# Mutations in an antibody Fv against the SPT6 SH2 domain

The target is the SH2 domain of transcription elongation factor SPT6 from Candida albicans.

Target sequence: PFYRNFNYKQAEEYLAPQNVGDYVIRPSSKGASYLTITWKVGNNLFQHLLVEERSRGRFKEYIVDGKTYEDLDQLAFQHIQVIAKNVTDMVRHPK

Starting Fv: VH: EVTLKESGPALVKPTQTLTLTCTFSGFSLSDEEEQVGWIRQPPGKALEWLANISFGDKKYYNPSLKNRLTISKDTSKNQVVLTMTNMDPVDTATYYCAREHNFSFDVWGQGTMVTVSS VL: DIQMTQSPSSLSASVGDRVTITCLASEDNILFVAWYQQKPGKAPKLLIYAAATLQSGVPSRFSGSGSGTDYTLTISSLQPEDFATYYCQQFRNYLYTFGGGTKVEIK

Folding the sequences together gives this model.
């Protein structure tokens, strides 16, 4: 649902006016078995997360930082929301 | 397995330029999540961040040292190079390179001691 | 300028004690805080990132917390291998700033 055919510059431009924690899922320059999640960490600050996609029978697995997930949207939401909650709680009204 | 290793001279004289090379394996700066940074530690003192370089060739420098530092990369060799001009005895320190993930340094090299003296 | 004031600069504790190390930021808009352990002659080792997220492979007796300007590292039950110097580090606006360190000595 948040998939865009963006390179990293297009992803950053798309997210720049958006909220902290907003993200896109995009192709990875590393190859067809990979996806990249780009998310807005703060004002003009972005993080690009490499996600490995593996097929396991009729199910897919998604791996980021050595952790395995069964749903790409849930991976993005859970991974980013954990970090974004910590960051948002620490940084109030950054401007 | 991710590893990084610093190389360069152990001794430099005041006013000389220091060049340090970080050679790493287990990741590539062609991967869009990756950055490498340099941190130094004078003997018995705290850590001090020097510079970072990203996969996209964005470069970030400690403002107090910005006019003395240059960072560059050779992605094909898995190398990052730090140059620091006009060395002074106060720059004597162990110099580390490290991989940056999540705005922190998750894997460090073992460090290289650089002594600046006549 | 952003500064991290780390306290105490040193402490002594017994095996099994709960140890708390504090870092105070000079400004209230820090995005990320990390904690490192460094043993003599060795490179630092990342323990905690994003204030409270435990790095993979780090024992669960280590935890981080904090908000605003106040951040803490807690060792719930000190072990002999925890003798080391601990550093906090913040990231804001492409700047990484380390605290002065806390040397933890085992009685």
């Amino acid at each position: 649902p948040f998939y865009r055919n963006f390179n990293y510059k297009q992803a950053e431009e798309y997210l720049a006016p958006q909220n902290v924690g907003d993200y896109v899922i995009r192709p990875s320059s590393k190859g067809a078995s990979y996806l990249t999640i780009t998310w807005k960490v703060g004002n003009n600050l972005f993080q690009h997360l490499l996600v490995e996609e593996r097929s396991r029978g009729r199910f897919k697995e998604y791996i980021v930082d050595g952790k395995t997930y069964e749903d790409l949207d849930q991976l993005a939401f859970q991974h980013i929301q954990v970090i974004a909650k910590n960051v948002t709680d620490m940084v109030r009204h950054p401007k | 397995e991710v590893t990084l290793k610093e190389s360069g001279p152990a001794l430099v004289k005041p006013t000389q330029t220091l060049t340090l090379t970080c050679t790493f394996s287990g990741f590539s700066l062609s991967d869009e999540e990756e950055q490498v940074g340099w941190i130094r530690q004078p003997p018995g003192k705290a850590l001090e961040w020097l510079a970072n370089i990203s996969f996209g060739d964005k470069k970030y420098y400690n403002p107090s040292l910005k006019n003395r530092l240059t960072i560059s990369k050779d992605t094909s060799k898995n190398q990052v190079v730090l140059t620091m001009t006009n060395m002074d005895p106060v720059d004597t320190a162990t110099y580390y390179c490290a991989r940056e993930h999540n705005f922190s340094f998750d894997v460090w090299g073992q460090g290289t001691m650089v002594t600046v003296s006549s | 300028d952003i500064q991290m004031t780390q306290s105490p600069s040193s402490l002594s504790a017994s095996v099994g004690d709960r140890v708390t190390i504090t870092c105070l930021a000079s400004e209230d808009n820090i995005l990320f805080v990390a904690w490192y352990q460094q043993k003599p002659g060795k490179a630092p080792k990342l323990l905690i990132y994003a204030a409270a997220t435990l790095q993979s492979g780090v024992p669960s007796r280590f935890s981080g917390s904090g908000s605003g300007t106040d951040y803490t590292l807690t060792i719930s039950s000190l072990q002999p291998e925890d003798f080391a110097t601990y550093y906090c580090q913040q990231f804001r606006n492409y700047l990484y700033t380390f605290g002065g360190g806390t040397k933890v000595e085992i009685k």

The site on the target combines polar and charged residues, including Glu12, Arg26, Ser29 and Asp65, with the rings of Tyr8 and His48 and the hydrophobic side chains of Val41, Leu45, Ile83 and Val87.

Binder residues are marked VH or VL, and numbering is sequential along each chain. Each round mutates the template, meaning the best design so far. All structures and outcomes are computational predictions, untested by experiment.

## Round 1: VH F55W

Problem: Does VH F55W do anything to binding at all?

Solution: Yes, it is predicted to weaken it, so the template stands. In CDR-H2, VH Phe55 rests against target Tyr8 and His48. With tryptophan, the complex cannot be modelled reliably, which may mean the larger ring fits poorly.

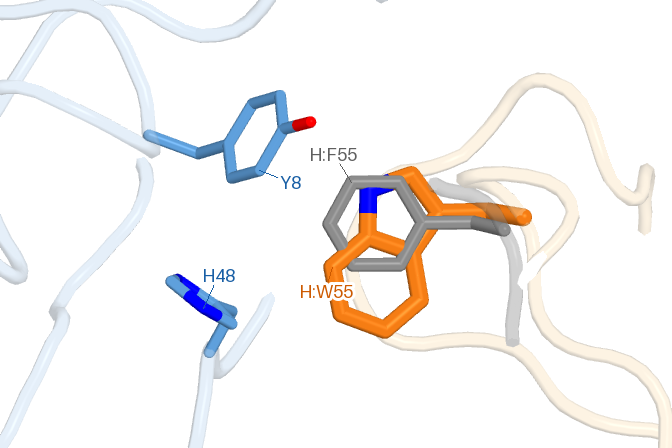
VH F55W beside target Tyr8 and His48, with the old side chain gray, the new one orange and target residues blue. Only one of the repeated predictions is pictured each time, with dashes for its possible hydrogen bonds; the text counts only contacts that most of the models share.

## Round 2: VH E33M

Problem: What is the net effect on binding when the template acquires VH E33M?

Solution: A predicted net loss, and the mutation is dropped. VH Glu33, in CDR-H1, lies against target Leu50 and hydrogen-bonds to its backbone. Methionine is similarly long but probably cannot replace that bond, and the variant's placement is uncertain.

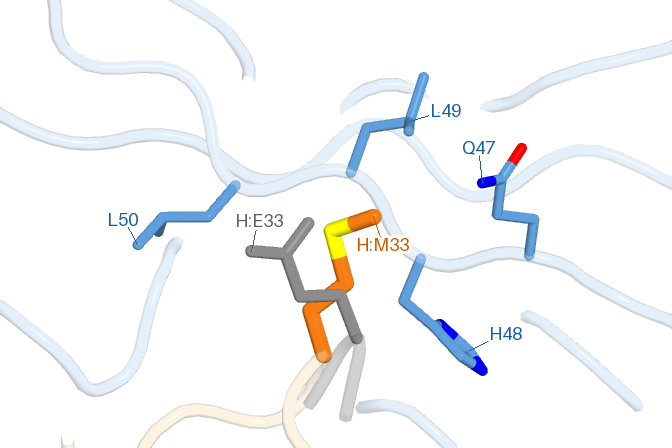
VH E33M with target Gln47, His48, Leu49 and Leu50.

## Round 3: VH K58R

Problem: Were the binder to carry VH K58R, how would it fare against the target?

Solution: Likely better than the template, which it replaces. Both lysine and arginine at this CDR-H2 position form a salt bridge with target Glu12. Arginine's broad guanidinium group may meet the carboxylate with better geometry.

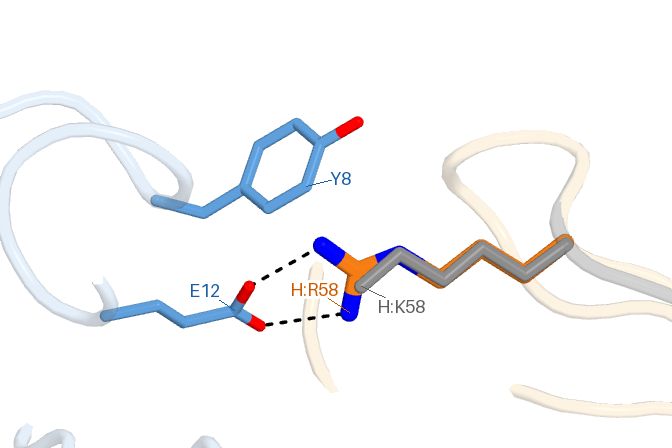
VH K58R with target Tyr8 and Glu12.

## Round 4: VL L54I

Problem: Does VL L54I affect binding at all?

Solution: Not really: it is predicted to be neutral, and leucine stays. Neither side chain at this CDR-L2 position keeps a steady contact with the target, so exchanging the two isomers plausibly matters little.

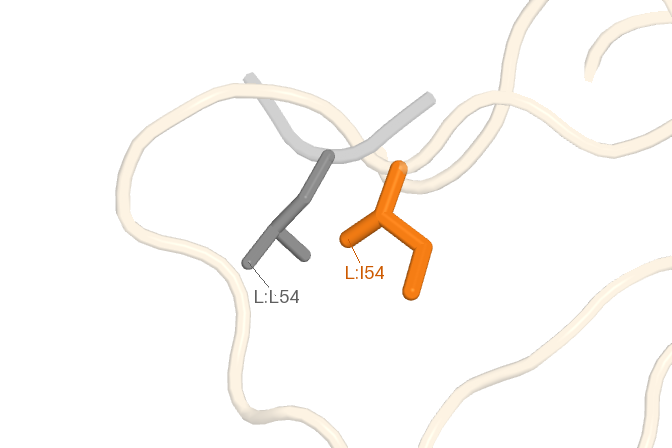
VL L54I, with no target residue near enough to draw.

## Round 5: VH F103D

Problem: What is the net effect of VH F103D on binding?

Solution: A large predicted loss, so phenylalanine remains. In the template, VH Phe103 of CDR-H3 presses against target Val41 and Gln47. Aspartate yields no dependable model, probably because it removes the ring's packing and brings charge to a largely hydrophobic surface.

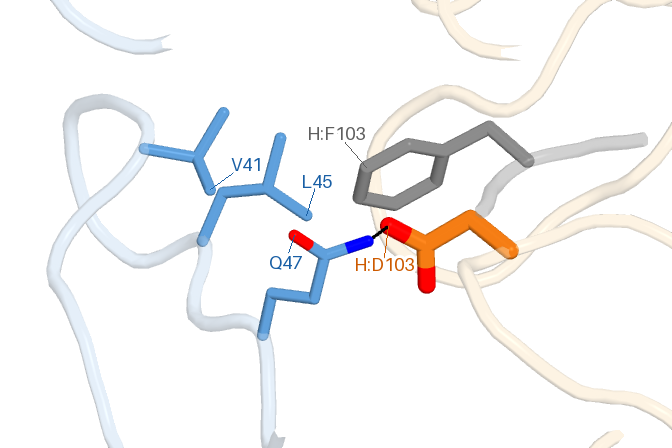
VH F103D with target Val41, Leu45 and Gln47.

## Round 6: VH R58N

Problem: How would a binder carrying VH R58N compare with the template?

Solution: It would likely fare worse, and arginine is kept. The salt bridge to target Glu12 disappears, and VH Asn58 finds no lasting contact. It appears too short, and lacks the charge, to take over.

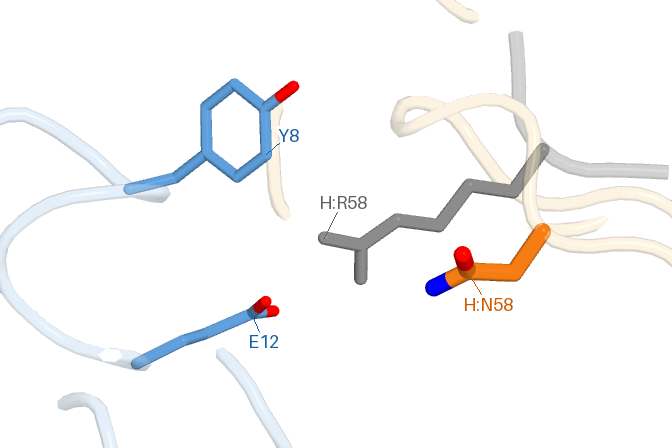
VH R58N with target Tyr8 and Glu12.

## Round 7: VH E33G

Problem: Does VH E33G make any difference to binding?

Solution: Yes, it is predicted to strengthen it, and the mutation is carried forward. In the outgoing template, VH Glu33 touches target Leu50 without the earlier hydrogen bond and sits near the like-charged target Asp65. Glycine only grazes target His48, while VL Asp28 gains contact with target Pro94.

Relief of repulsion may help, but methionine also removed the charge and did worse, albeit on an earlier template. Glycine's small size or flexibility therefore probably matters too.

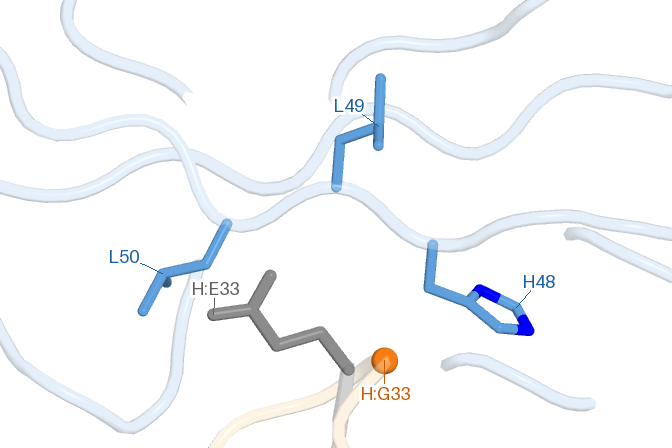
VH E33G with target His48, Leu49 and Leu50.

## Round 8: VH G56F

Problem: What is the net effect on binding of introducing VH G56F?

Solution: No net effect is predicted, and the template is unchanged. VH Gly56, in CDR-H2, just brushes target Tyr8, whereas phenylalanine lies against both Tyr8 and His48. VH Asn102 gains contact with target Ile83, and VL Thr53 with target Val82. However, VH Phe55 loses target His48 and VL Asp28 loses target Pro94, so the changes may cancel.

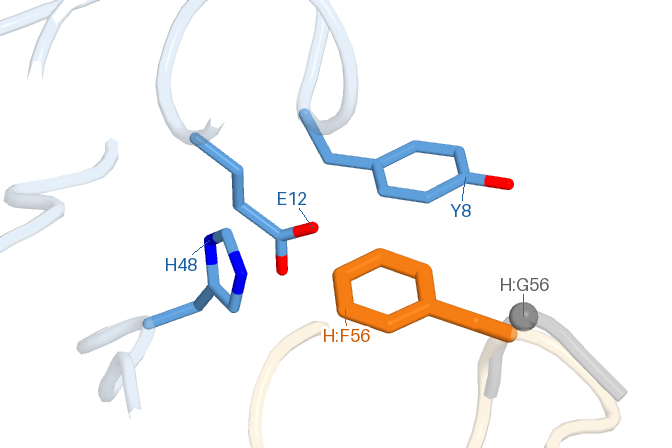
VH G56F with target Tyr8, Glu12 and His48.

## Round 9: VH G56K

Problem: Were the binder to carry VH G56K, how would it fare?

Solution: Likely far worse than the template, which stays. Glycine's light touch on target Tyr8 gives way to a complex with no reliable arrangement. Since phenylalanine is tolerated, charge is a likelier cause than bulk alone.

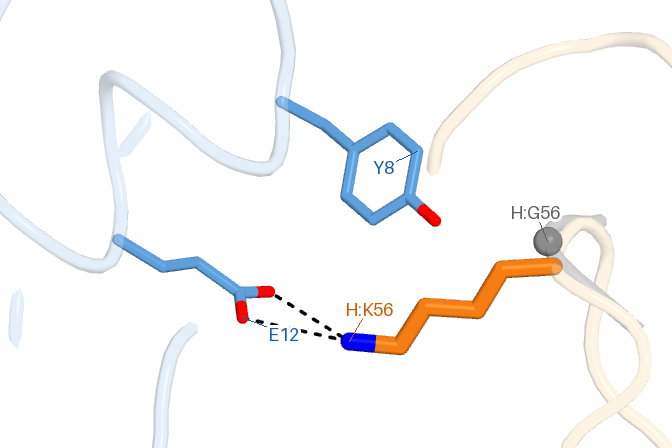
VH G56K with target Tyr8 and Glu12.

## Round 10: VH H101K

Problem: Does VH H101K do anything to binding?

Solution: Not really: the prediction is neutral, and histidine is retained. The hydrogen bond from VH His101 in CDR-H3 to target Asp65 becomes a salt bridge, while VL Asp28 loses target Pro94. The new charge pair may only repay the cost of taking lysine out of water.

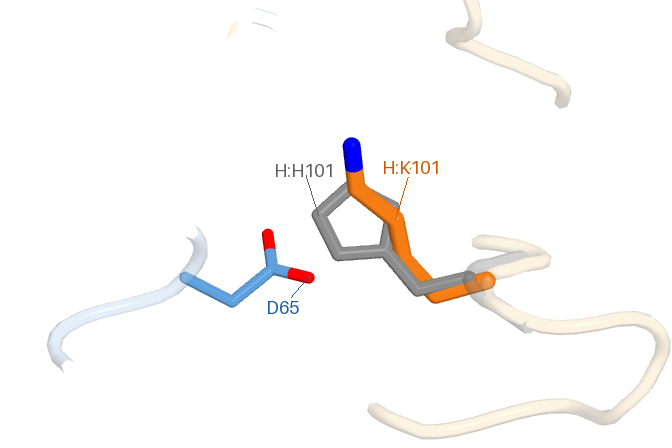
VH H101K with target Asp65.

## Round 11: VH G56R

Problem: What net change in binding follows from VH G56R?

Solution: A large predicted loss, so glycine stays beside target Tyr8. As with lysine, the Fv cannot be placed with confidence. Positive charge seems unwelcome here even with target Glu12 nearby, perhaps because it would be partly buried without pairing up.

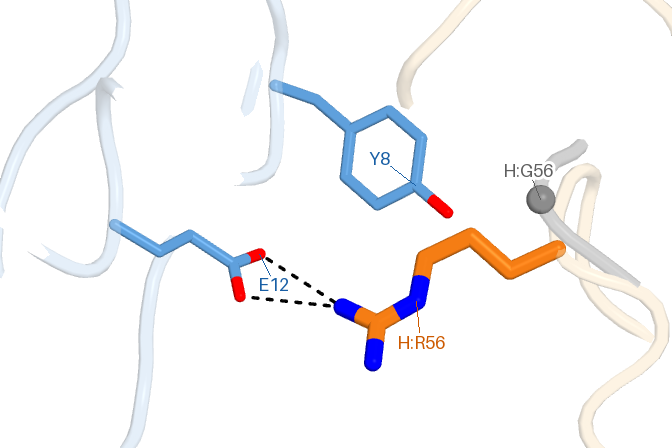
VH G56R with target Tyr8 and Glu12.

## Round 12: VH E32D

Problem: How would the binder fare against the target with VH E32D?

Solution: Likely better, and this variant becomes the template. VH Glu32, in CDR-H1, forms a salt bridge with target Arg26 and a hydrogen bond with target Thr36. Aspartate keeps both, settles against Thr36 and adds a hydrogen bond to target Ser29. The backbone of VH Ser30 also bonds to that serine, although VL Asp28 loses target Pro94. The shorter acid may draw the loop closer.

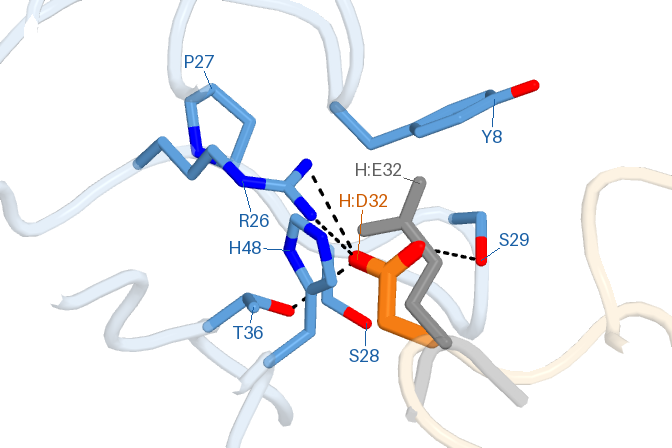
VH E32D with target residues including Arg26, Ser29 and Thr36.

## Round 13: VH F55W

Problem: Does VH F55W alter binding on the present template?

Solution: Yes, it is again predicted to weaken it, and phenylalanine stays. This time tryptophan is modelled against target Tyr8 and His48, just as phenylalanine is, and VH Arg58 gains contact with that tyrosine. These contacts do not explain the loss.

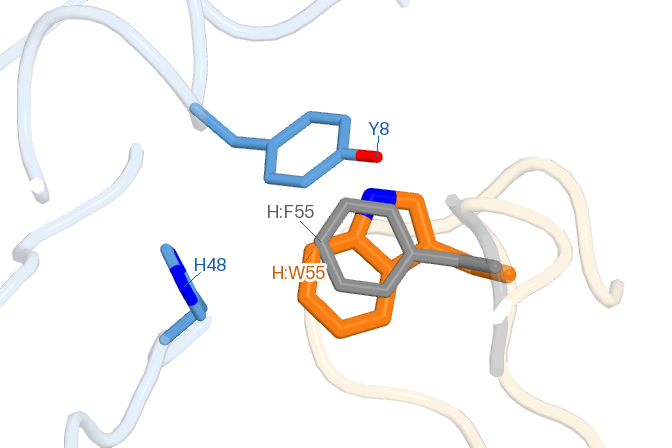
VH F55W with target Tyr8 and His48.

## Round 14: VH R58I

Problem: What is the net effect on binding when the template takes VH R58I?

Solution: A predicted net loss, so the template stands. Isoleucine gives up the salt bridge to target Glu12 and holds no steady contact of its own. The backbone hydrogen bond from VH Gly56 to target Tyr8 also goes, suggesting that arginine helps position the loop.

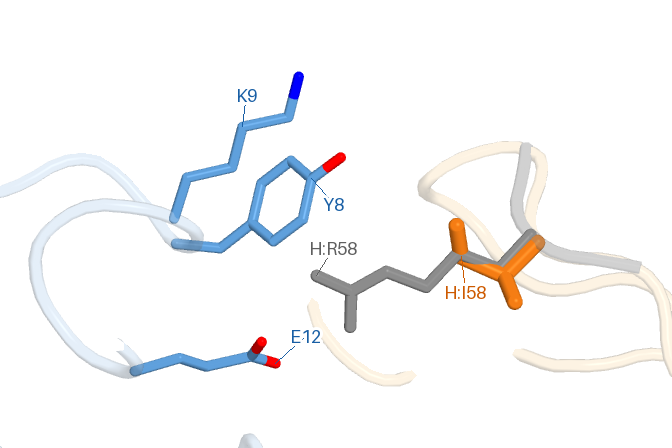
VH R58I with target Tyr8, Lys9 and Glu12.

## Round 15: VH R58H

Problem: Were the binder to carry VH R58H, how would it compare?

Solution: Likely worse than the template, which is kept. Histidine merely skims target Tyr8, and both the bridge to target Glu12 and the VH Gly56 backbone bond are lost. VH Asn102 gains a hydrogen bond to target Asp65 and VH Phe103 meets target Gln47, apparently without making up the difference.

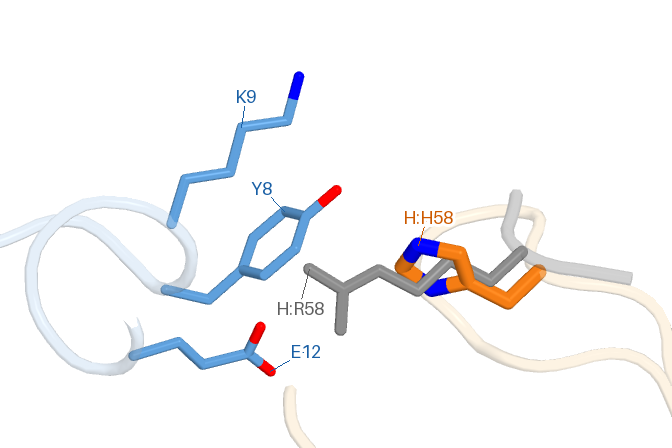
VH R58H with target Tyr8, Lys9 and Glu12.

## Round 16: VH D32Y

Problem: Does VH D32Y have any effect on binding?

Solution: Yes, it is predicted to weaken it greatly, and aspartate remains. VH Asp32 engages target Arg26, Ser29 and Thr36, whereas tyrosine leaves no trustworthy model of the complex. A bulky, uncharged ring probably cannot serve in this compact polar network.

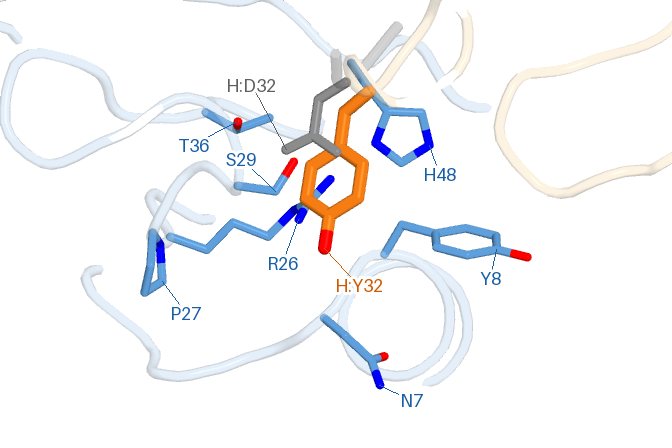
VH D32Y with target residues including Arg26, Ser29 and Thr36.

## The resulting design and the target's preferences

The best design carries VH E32D + E33G + K58R. It is predicted to bind far better than the starting Fv, and its interface is modelled with confidence.

Final Fv: VH: EVTLKESGPALVKPTQTLTLTCTFSGFSLSDDGEQVGWIRQPPGKALEWLANISFGDRKYYNPSLKNRLTISKDTSKNQVVLTMTNMDPVDTATYYCAREHNFSFDVWGQGTMVTVSS VL: DIQMTQSPSSLSASVGDRVTITCLASEDNILFVAWYQQKPGKAPKLLIYAAATLQSGVPSRFSGSGSGTDYTLTISSLQPEDFATYYCQQFRNYLYTFGGGTKVEIK

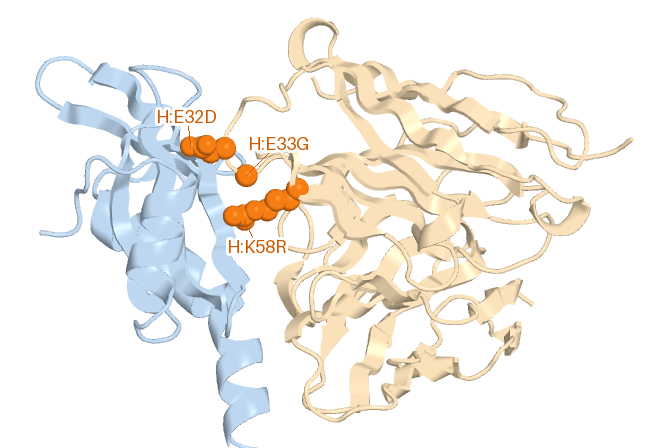
The whole final complex, with the target pale blue, the binder pale orange and side chains that differ from the start as orange spheres.

The predictions favor two charged anchors. VH position 32 does best with a short acid that pairs with target Arg26 and bonds to target Ser29 and Thr36. VH position 58 does best with arginine facing target Glu12, ahead of lysine, asparagine, isoleucine and histidine.

They also favor phenylalanine at VH 55, against target Tyr8 and His48, and at VH 103, against target Val41 and Leu45. VL Phe32, VL Tyr49, VL Phe91 and VL Tyr94 cover more of the hydrophobic surface in the model, though no mutation tests them. Glycine is preferred at VH 33 and is sufficient at VH 56, where its backbone bonds to target Tyr8.

The predictions argue most strongly against tyrosine at VH 32, positive charge at VH 56 and aspartate at VH 103, and also against methionine at VH 33 and tryptophan at VH 55.